Interviewer: The target is a DUF2442 domain-containing protein from Campylobacterales: MNTLKSRELIQSVGFGNDKMYIEFNNNRVLTVPYSYTKKLANASLNDLKDYRLIANGMGIHFEKIDEDISIDGIIRDFGNETKRINISVSTSFLDLADQYAKEHNMSHSALLQKATMEYINLGRAKALK

The starting minibinder has 63 residues: MTLEERFAQFLKENGIYWSKPKGDMPAAELYERAKFFAEAIEESPILAEAWRRFLKAEREAAQ

A model of the two together, with the target as the first chain:
């Protein structure tokens, strides 16, 4: 069964700050630094604006720099990146987090990421008013 | 110019270009996409950051 790959269609593409951003129709966004290829690294924004999709959406062609980039390659290289970290927490925090994660069929990593993101979003919303 | 059109201009001035593969994204859609990314903080930080900076600049200009 083809699951995510057969249904990920490019919805939008962005450029700025020496990076390319690819948004799929499920709102996943992959960030590709221009250093990914030599031609991208030497391109201007005007060079990159004239992109088009090729190979039924499986590739991006940049006419002005004559560069083709594989969407499968981008997903492989940037789509599954995770990093391990070490933290110290109180025993009472850990006990509560363990119980909550178990009751809701979550990993600790998933719980921490979700809760942290909600807290950060709340703070950003207050700053923007 | 509308708020959304001013945002699209702000992006241009900051070297940011965002579009659909079939052509340019209308200003209203671009604004709503930026707002969406700003609220879902793990998605496209450049567009989200630009939206936040734009709103701050708009508030300061109105004072």
């Amino acid at each position: 069964m083809n699951t995510l790959k057969s249904r990920e269609l490019i919805q939008s593409v962005g450029f700025g700050n020496d990076k390319m951003y690819i948004e799929f129709n499920n709102n996943r966004v992959l960030t590709v630094p221009y250093s990914y290829t030599k031609k991208l690294a030497n391109a201007s924004l005007n060079d990159l604006k004239d992109y088009r999709l090729i190979a039924n959406g499986m590739g991006i062609h940049f006419e002005k720099i004559d560069e083709d980039i594989s969407i499968d390659g981008i997903i492989r290289d940037f789509g599954n990146e995770t990093k391990r970290i070490n933290i110290s927490v109180s025993t009472s925090f850990l006990d509560l987090a363990d119980q909550y994660a178990k009751e809701h069929n979550m990993s600790h990593s998933a719980l921490l990421q979700k809760a942290t993101m909600e807290y950060i979003n709340l703070g950003r919303a207050k700053a923007l008013k | 110019m509308t708020l959304e059109e001013r945002f699209a201009q702000f992006l241009k001035e900051n070297g940011i270009y965002w579009s659909k593969p079939k052509g340019d994204m209308p200003a209203a859609e671009l604004y709503e996409r930026a707002k969406f990314f700003a609220e879902a903080i793990e998605e496209s930080p450049i567009l989200a950051e630009a939206w936040r900076r734009f709103l701050k600049a708009e508030r300061e200009a109105a004072q």

Where do they meet?

Designer: Every structure and outcome here is a computed prediction, plausible but unverified by experiment. The binder's short strand pairs with a target strand, with backbone hydrogen bonds from Y17 and S19 to target F15 and V13. Between them, binder W18 lies over the target's sheet. Binder helix 2 and the following loop cover target E23, N27 and V29, and helix 3 reaches target G16, N17 and Y21.

Interviewer: The start is our reference until a design beats it. What does R33Q+F36M+S44E do?

Designer: In helix 2, R33 forms a salt bridge with target E23 and F36 rests on target N27, while loop residue S44 meets target V29. Predicted affinity is much lower. No reliable pose emerges; losing the salt bridge may contribute, but the mutations cannot be separated here.

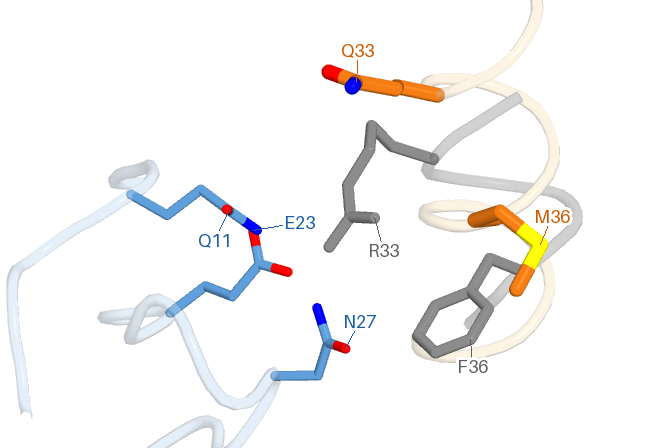
R33Q+F36M overlaid on the reference pose near target Q11, E23 and N27, with old side chains gray, new ones orange and target residues blue. Dashes in these pictures mark polar contacts in a single prediction; some don't hold up in repeat predictions, and the text doesn't count them.

Interviewer: And A40N+I41Y+E49V?

Designer: These sit in helix 2, the following loop and helix 3, and none has a steady target contact. The design is predicted to bind more tightly and becomes the reference. Y41 hydrogen-bonds to the backbone of target N27, which isoleucine's side chain cannot do. Binder S44 gains a hydrogen bond to target T31, and binder P45 settles against target Y21 and V29. The loop seems better seated, though no single mutation can be credited.

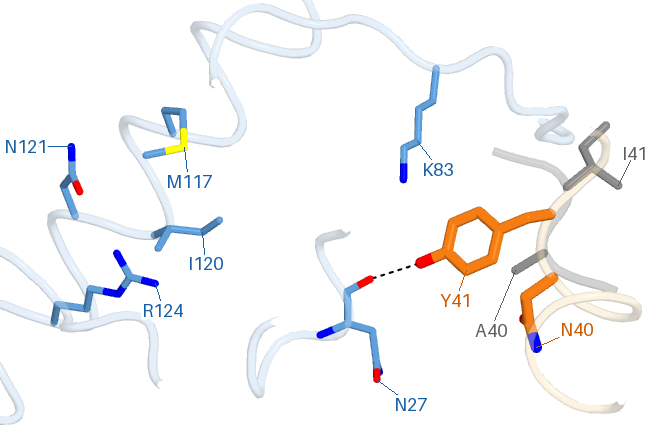
I41Y and A40N, with target residues including N27 and K83.

Interviewer: What about W18R+F36M?

Designer: W18 hydrogen-bonds to target S12 and covers target V13, G14 and Y21; F36 touches target N27. This is a far poorer predicted binder, with no dependable placement. Arginine probably cannot replace a broad ring lying over the space that glycine leaves.

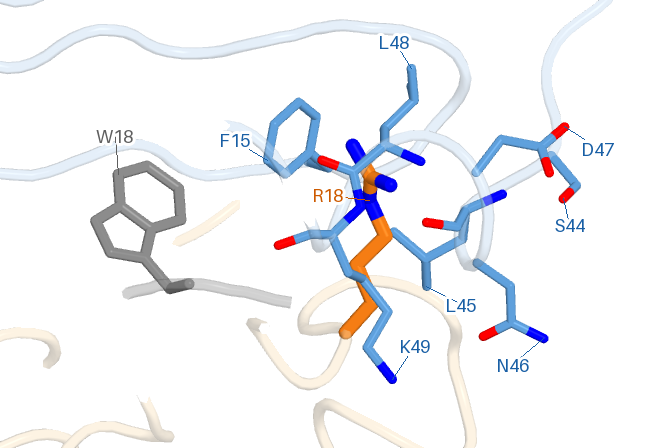
W18R overlaid on the reference pose, with target residues including F15, L45 and K49.

Interviewer: How does S19D fare alone?

Designer: S19 pairs with the backbone of target V13 and hydrogen-bonds to target Y51. The modelled interaction gets much weaker. Strand pairing survives, but D19 bonds to target Y51 through its backbone, and binder K20 loses its bond to that tyrosine. A small, neutral hydroxyl seems to suit this spot better than a carboxylate.

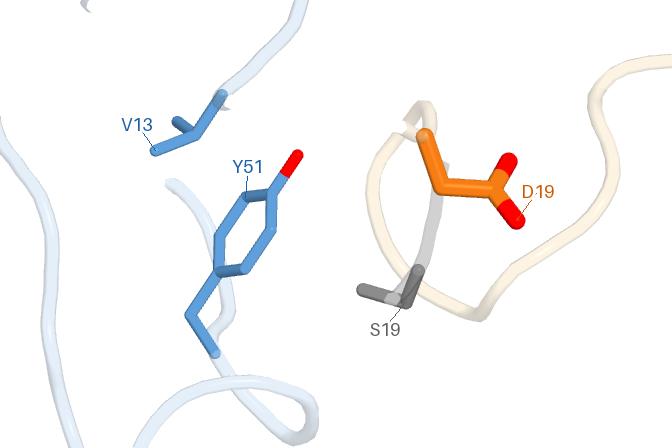
S19D beside target V13 and Y51.

Interviewer: What happens with W18L+F36M?

Designer: W18 spans target S12, V13, G14 and Y21, and F36 meets target N27. The design is far inferior by the score, and its pose is uncertain. Leucine is hydrophobic but lacks tryptophan's flat face and hydrogen-bond donor. That may matter, although F36M accompanies both this and W18R.

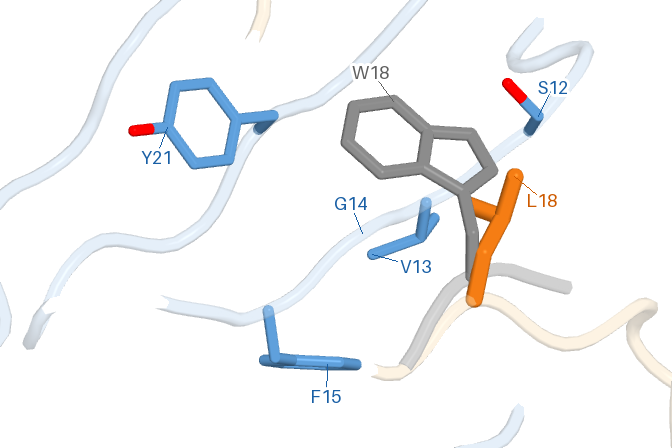
W18L overlaid on the reference pose near target S12, V13, G14 and Y21.

Interviewer: And I16E+F37W+Y41H?

Designer: Loop residue I16 grazes target F15, F37 in helix 2 lies against target E23 and V29, and Y41 bonds to the backbone of target N27. Predicted affinity drops sharply, and the binder has no clear position. A charge beside the strand or crowding at position 37 could be responsible.

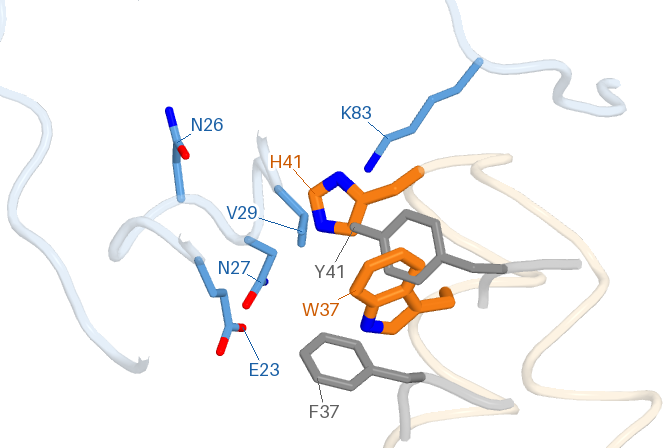
F37W and Y41H overlaid on the reference pose near target E23, N27, V29 and K83.

Interviewer: What comes of S19K+K20L+F36N?

Designer: S19 bonds to target V13 and Y51, the backbone of loop residue K20 also bonds to that tyrosine, and F36 contacts target N27. The design is predicted to bind far more weakly. Without a trustworthy pose, I can only suggest that lysine is too long for serine's place.

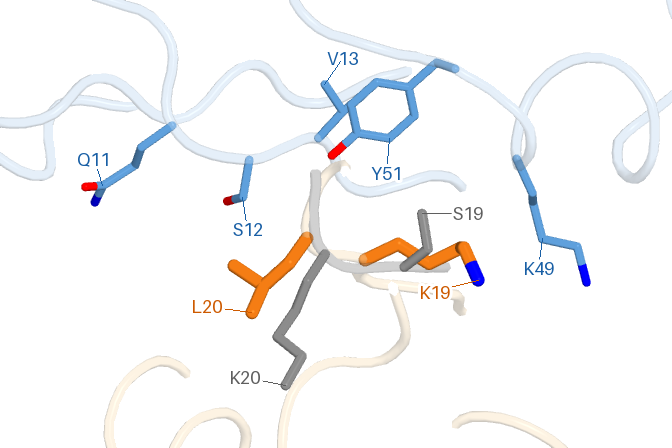
S19K and K20L, with target residues including V13, K49 and Y51.

Interviewer: How about S19V+P21A+F37S?

Designer: S19 holds target V13 and Y51, loop residue P21 leans on target L53, and F37 covers target E23 and V29. The result is a much poorer predicted binder with no settled pose. Removing the hydroxyl at 19 and shrinking the other side chains plausibly loosens separate parts of the interface together.

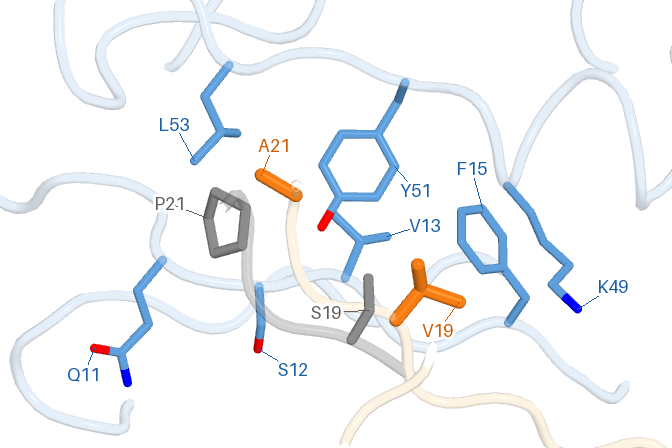
S19V and P21A, with target residues including V13, Y51 and L53.

Interviewer: What does Y17F+K20E+M25I give?

Designer: Y17 pairs with target F15 and nestles against it and target L45 and K49. K20's backbone bonds to target Y51, and loop residue M25 brushes target S12. By the score, this design is far inferior. F17 keeps the tyrosine's contacts, but E20 loses the hydrogen bond, only skimming target Q11, S12 and Y51, and I25 has no steady contact. The loop may be the cause, though the missing tyrosine hydroxyl could also count.

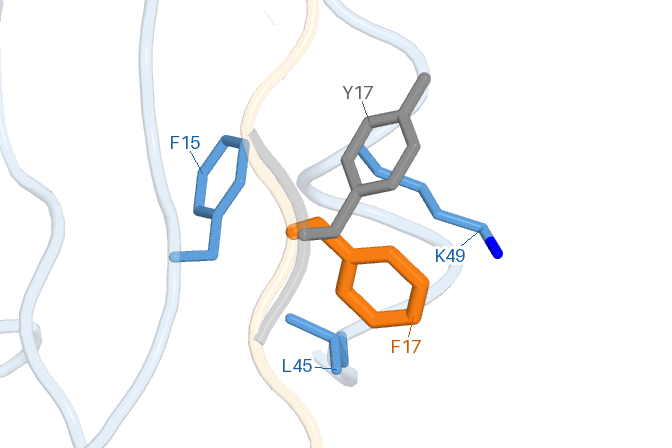
Y17F near target F15, L45 and K49, with the old binder overlaid on the new pose.

Interviewer: And F37K+I46P?

Designer: F37 sits on target E23 and V29, and I46, in helix 3, on target G16 and Y21. The modelled interaction becomes far weaker, with no convincing arrangement. Both mutations change hydrophobic contacts, and proline may also disturb the start of the helix.

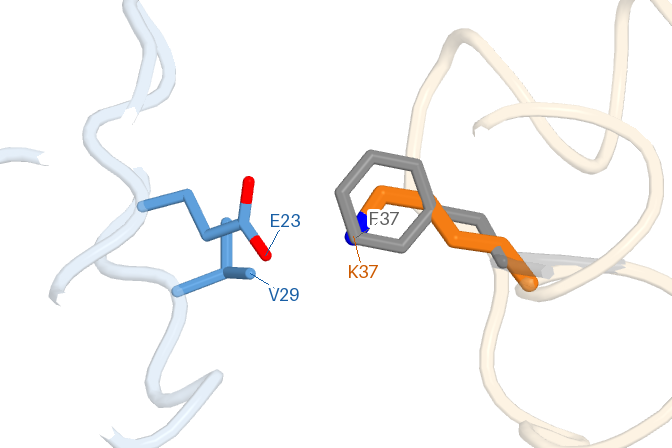
F37K overlaid on the reference pose beside target E23 and V29.

Interviewer: What about F36L+Y41G+I46V?

Designer: F36 and Y41 both engage target N27, while I46 touches target G16 and Y21. Predicted affinity is far lower, and the pose is unresolved. Each side chain shrinks, so lost surface contact is a likely cause, perhaps with extra loop flexibility from glycine.

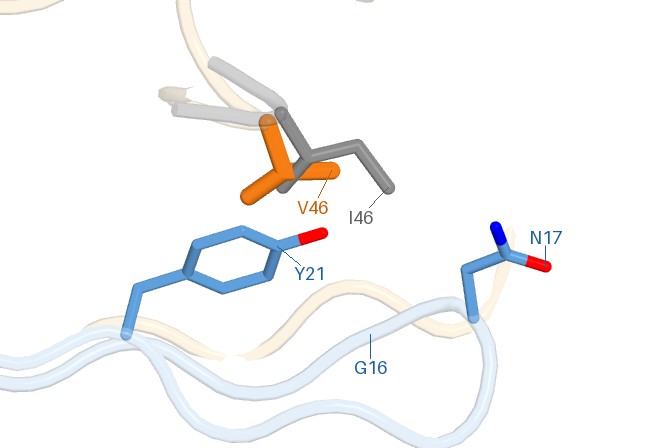
I46V overlaid on the reference pose near target G16, N17 and Y21.

Interviewer: How does P21S compare?

Designer: P21 rests against target L53, just beyond the binder's strand. This design is predicted to bind more weakly. Serine makes only glancing contact with target Y51 and L53. Proline's ring probably supplies both a nonpolar surface and a stiffer loop.

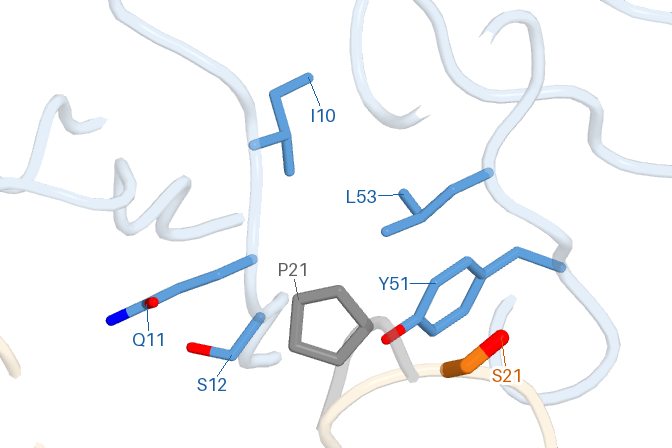
P21S, with target residues including Y51 and L53.

Interviewer: And P21M+F37R+P45N?

Designer: P21 meets target L53, F37 meets target E23 and V29, and loop residue P45 meets target Y21 and V29. It is a far poorer predicted binder and cannot be placed reliably. Replacing the prolines may relax both loops, while polar residues may cover the target's valine poorly.

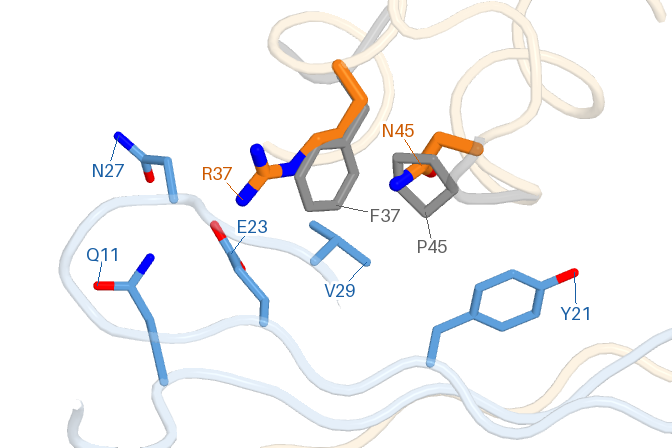
F37R and P45N overlaid on the reference pose near target Y21, E23 and V29.

Interviewer: What follows from S19G+F36T+F37R?

Designer: S19 bonds to target V13 and Y51, and the phenylalanines cover target N27, E23 and V29. The design proves far inferior by the score, without a credible pose. Glycine may destabilize the strand just as helix 2 loses aromatic surface.

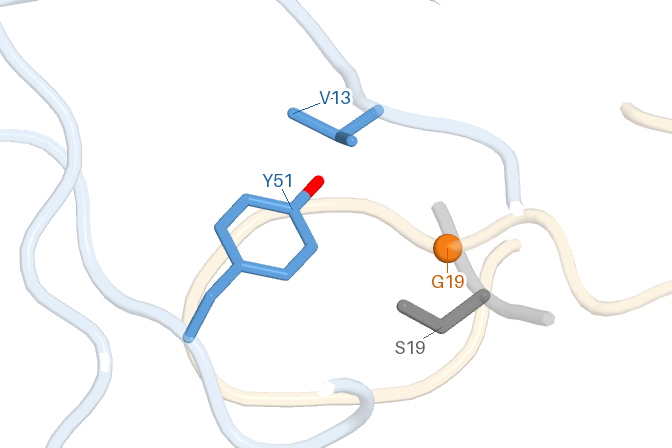
S19G beside target V13 and Y51.

Interviewer: What does S44E do by itself?

Designer: In the reference, S44 hydrogen-bonds to target T31. Predicted affinity is higher, and this becomes the reference. E44 forms a salt bridge with target K19 and both hydrogen-bonds to and lies against target Y21; binder E42 also gains a salt bridge with target R84. Glutamate's reach and charge probably explain the gain. This suggests S44E is not the problem in R33Q+F36M+S44E, although the surrounding loop differs there.

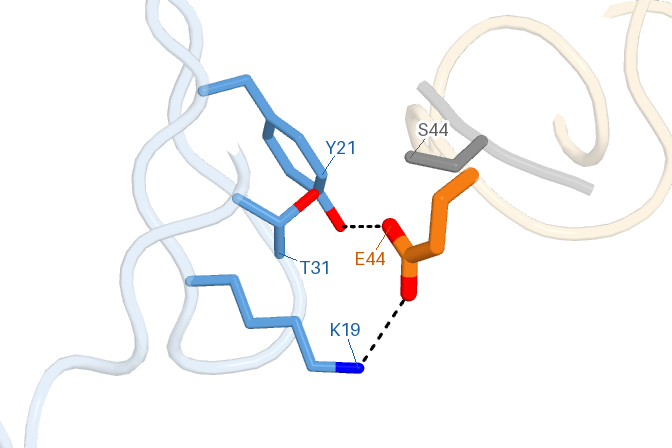
S44E with target K19, Y21 and T31.

Interviewer: And Y17L?

Designer: Y17 pairs with target F15, its ring among target F15, L45 and K49. The modelled interaction gets weaker. Leucine keeps the same partners, and binder P21 adds contact with target Y51, so the contacts do not explain the result.

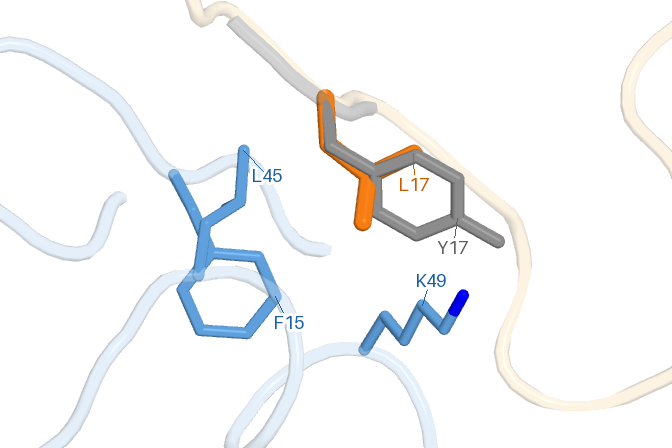
Y17L among target F15, L45 and K49.

Interviewer: How about Y17W+F36R?

Designer: Y17 occupies that same patch of target F15, L45 and K49, and F36 rests on target N27. This is a better predicted binder, and both mutations enter the reference. W17 keeps the backbone bond to target F15, with its ring against target L45 and K49. R36 forms a salt bridge with target E23, and binder R33 gains contact with target S12. The added charge pairing or the larger ring could help; neither is isolated.

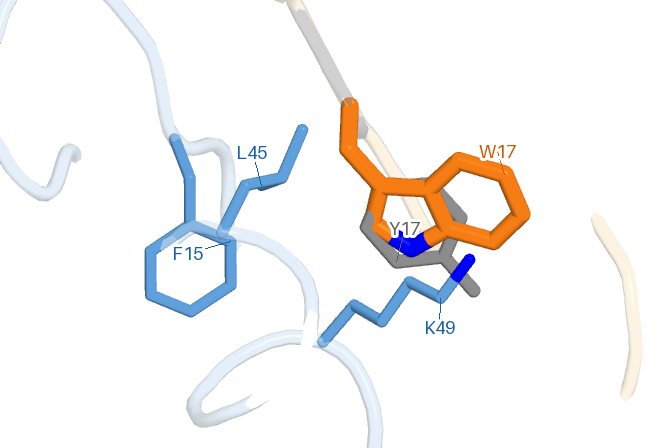
Y17W among target F15, L45 and K49.

Interviewer: What happens with P21I+A38L?

Designer: P21 lies against target Y51 and L53, and A38 in helix 2 just reaches target N86. The design is predicted to bind much more weakly, with no well-defined pose. Lost proline rigidity or extra bulk at 38 might be responsible.

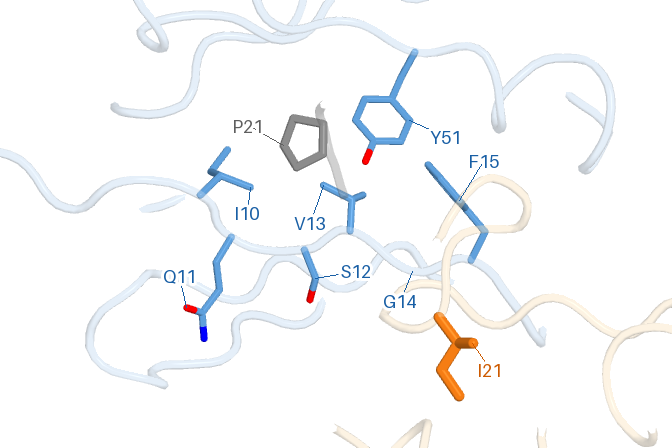
P21I overlaid on the reference pose, with target residues including Q11, S12 and Y51.

Interviewer: And E39K?

Designer: E39, in helix 2, has only slight contact with target N86. Predicted affinity is much lower. K39's backbone bonds to target N86 and binder I46 gains contact with target G16, but binder S19 loses a hydrogen bond to target Y51. That distant loss may matter, though the contacts do not clearly explain so large a change.

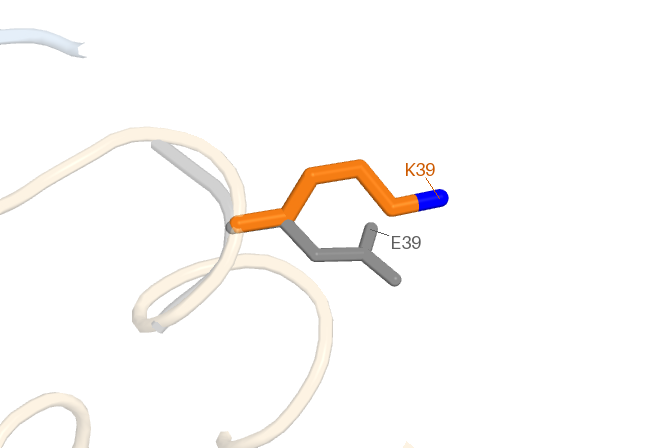
E39K on the binder, with no target residue near enough to be drawn.

Interviewer: Which design is best overall?

Designer: The one carrying Y17W+F36R+A40N+I41Y+S44E+E49V: MTLEERFAQFLKENGIWWSKPKGDMPAAELYERAKRFAENYEEEPILAVAWRRFLKAEREAAQ

It is far superior to the start by the score, and its interface is modelled with confidence. Here binder N40 and E42 make backbone hydrogen bonds with target N86 and R84, while binder Y41 now lies against target K83 and I85.

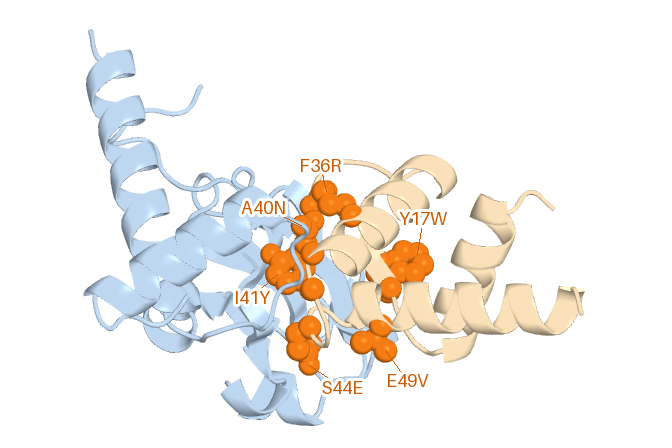
The final complex, with the target pale blue, the binder pale orange and side chains that differ from the start as orange spheres.

Interviewer: So what does this target want from a binder?

Designer: The predictions favor a short strand paired with target V13 and F15. It carries a large aromatic at 17 against target L45 and K49, tryptophan at 18 over target G14, and serine at 19 for target Y51, followed by proline at 21 against target L53.

In helix 2, they favor arginines at 33 and 36 around target E23 and phenylalanine at 37 over target V29. Beyond it, they favor tyrosine at 41, glutamate at 44 for target K19 and Y21, and nonpolar P45 and I46 against that same tyrosine.

Single mutations argue most directly for glutamate at 44, and against leucine at 17, aspartate at 19, serine at 21 and lysine at 39. Replacing binder W18, F37 or I46 also looks best avoided, though those predicted losses come only from combined mutations.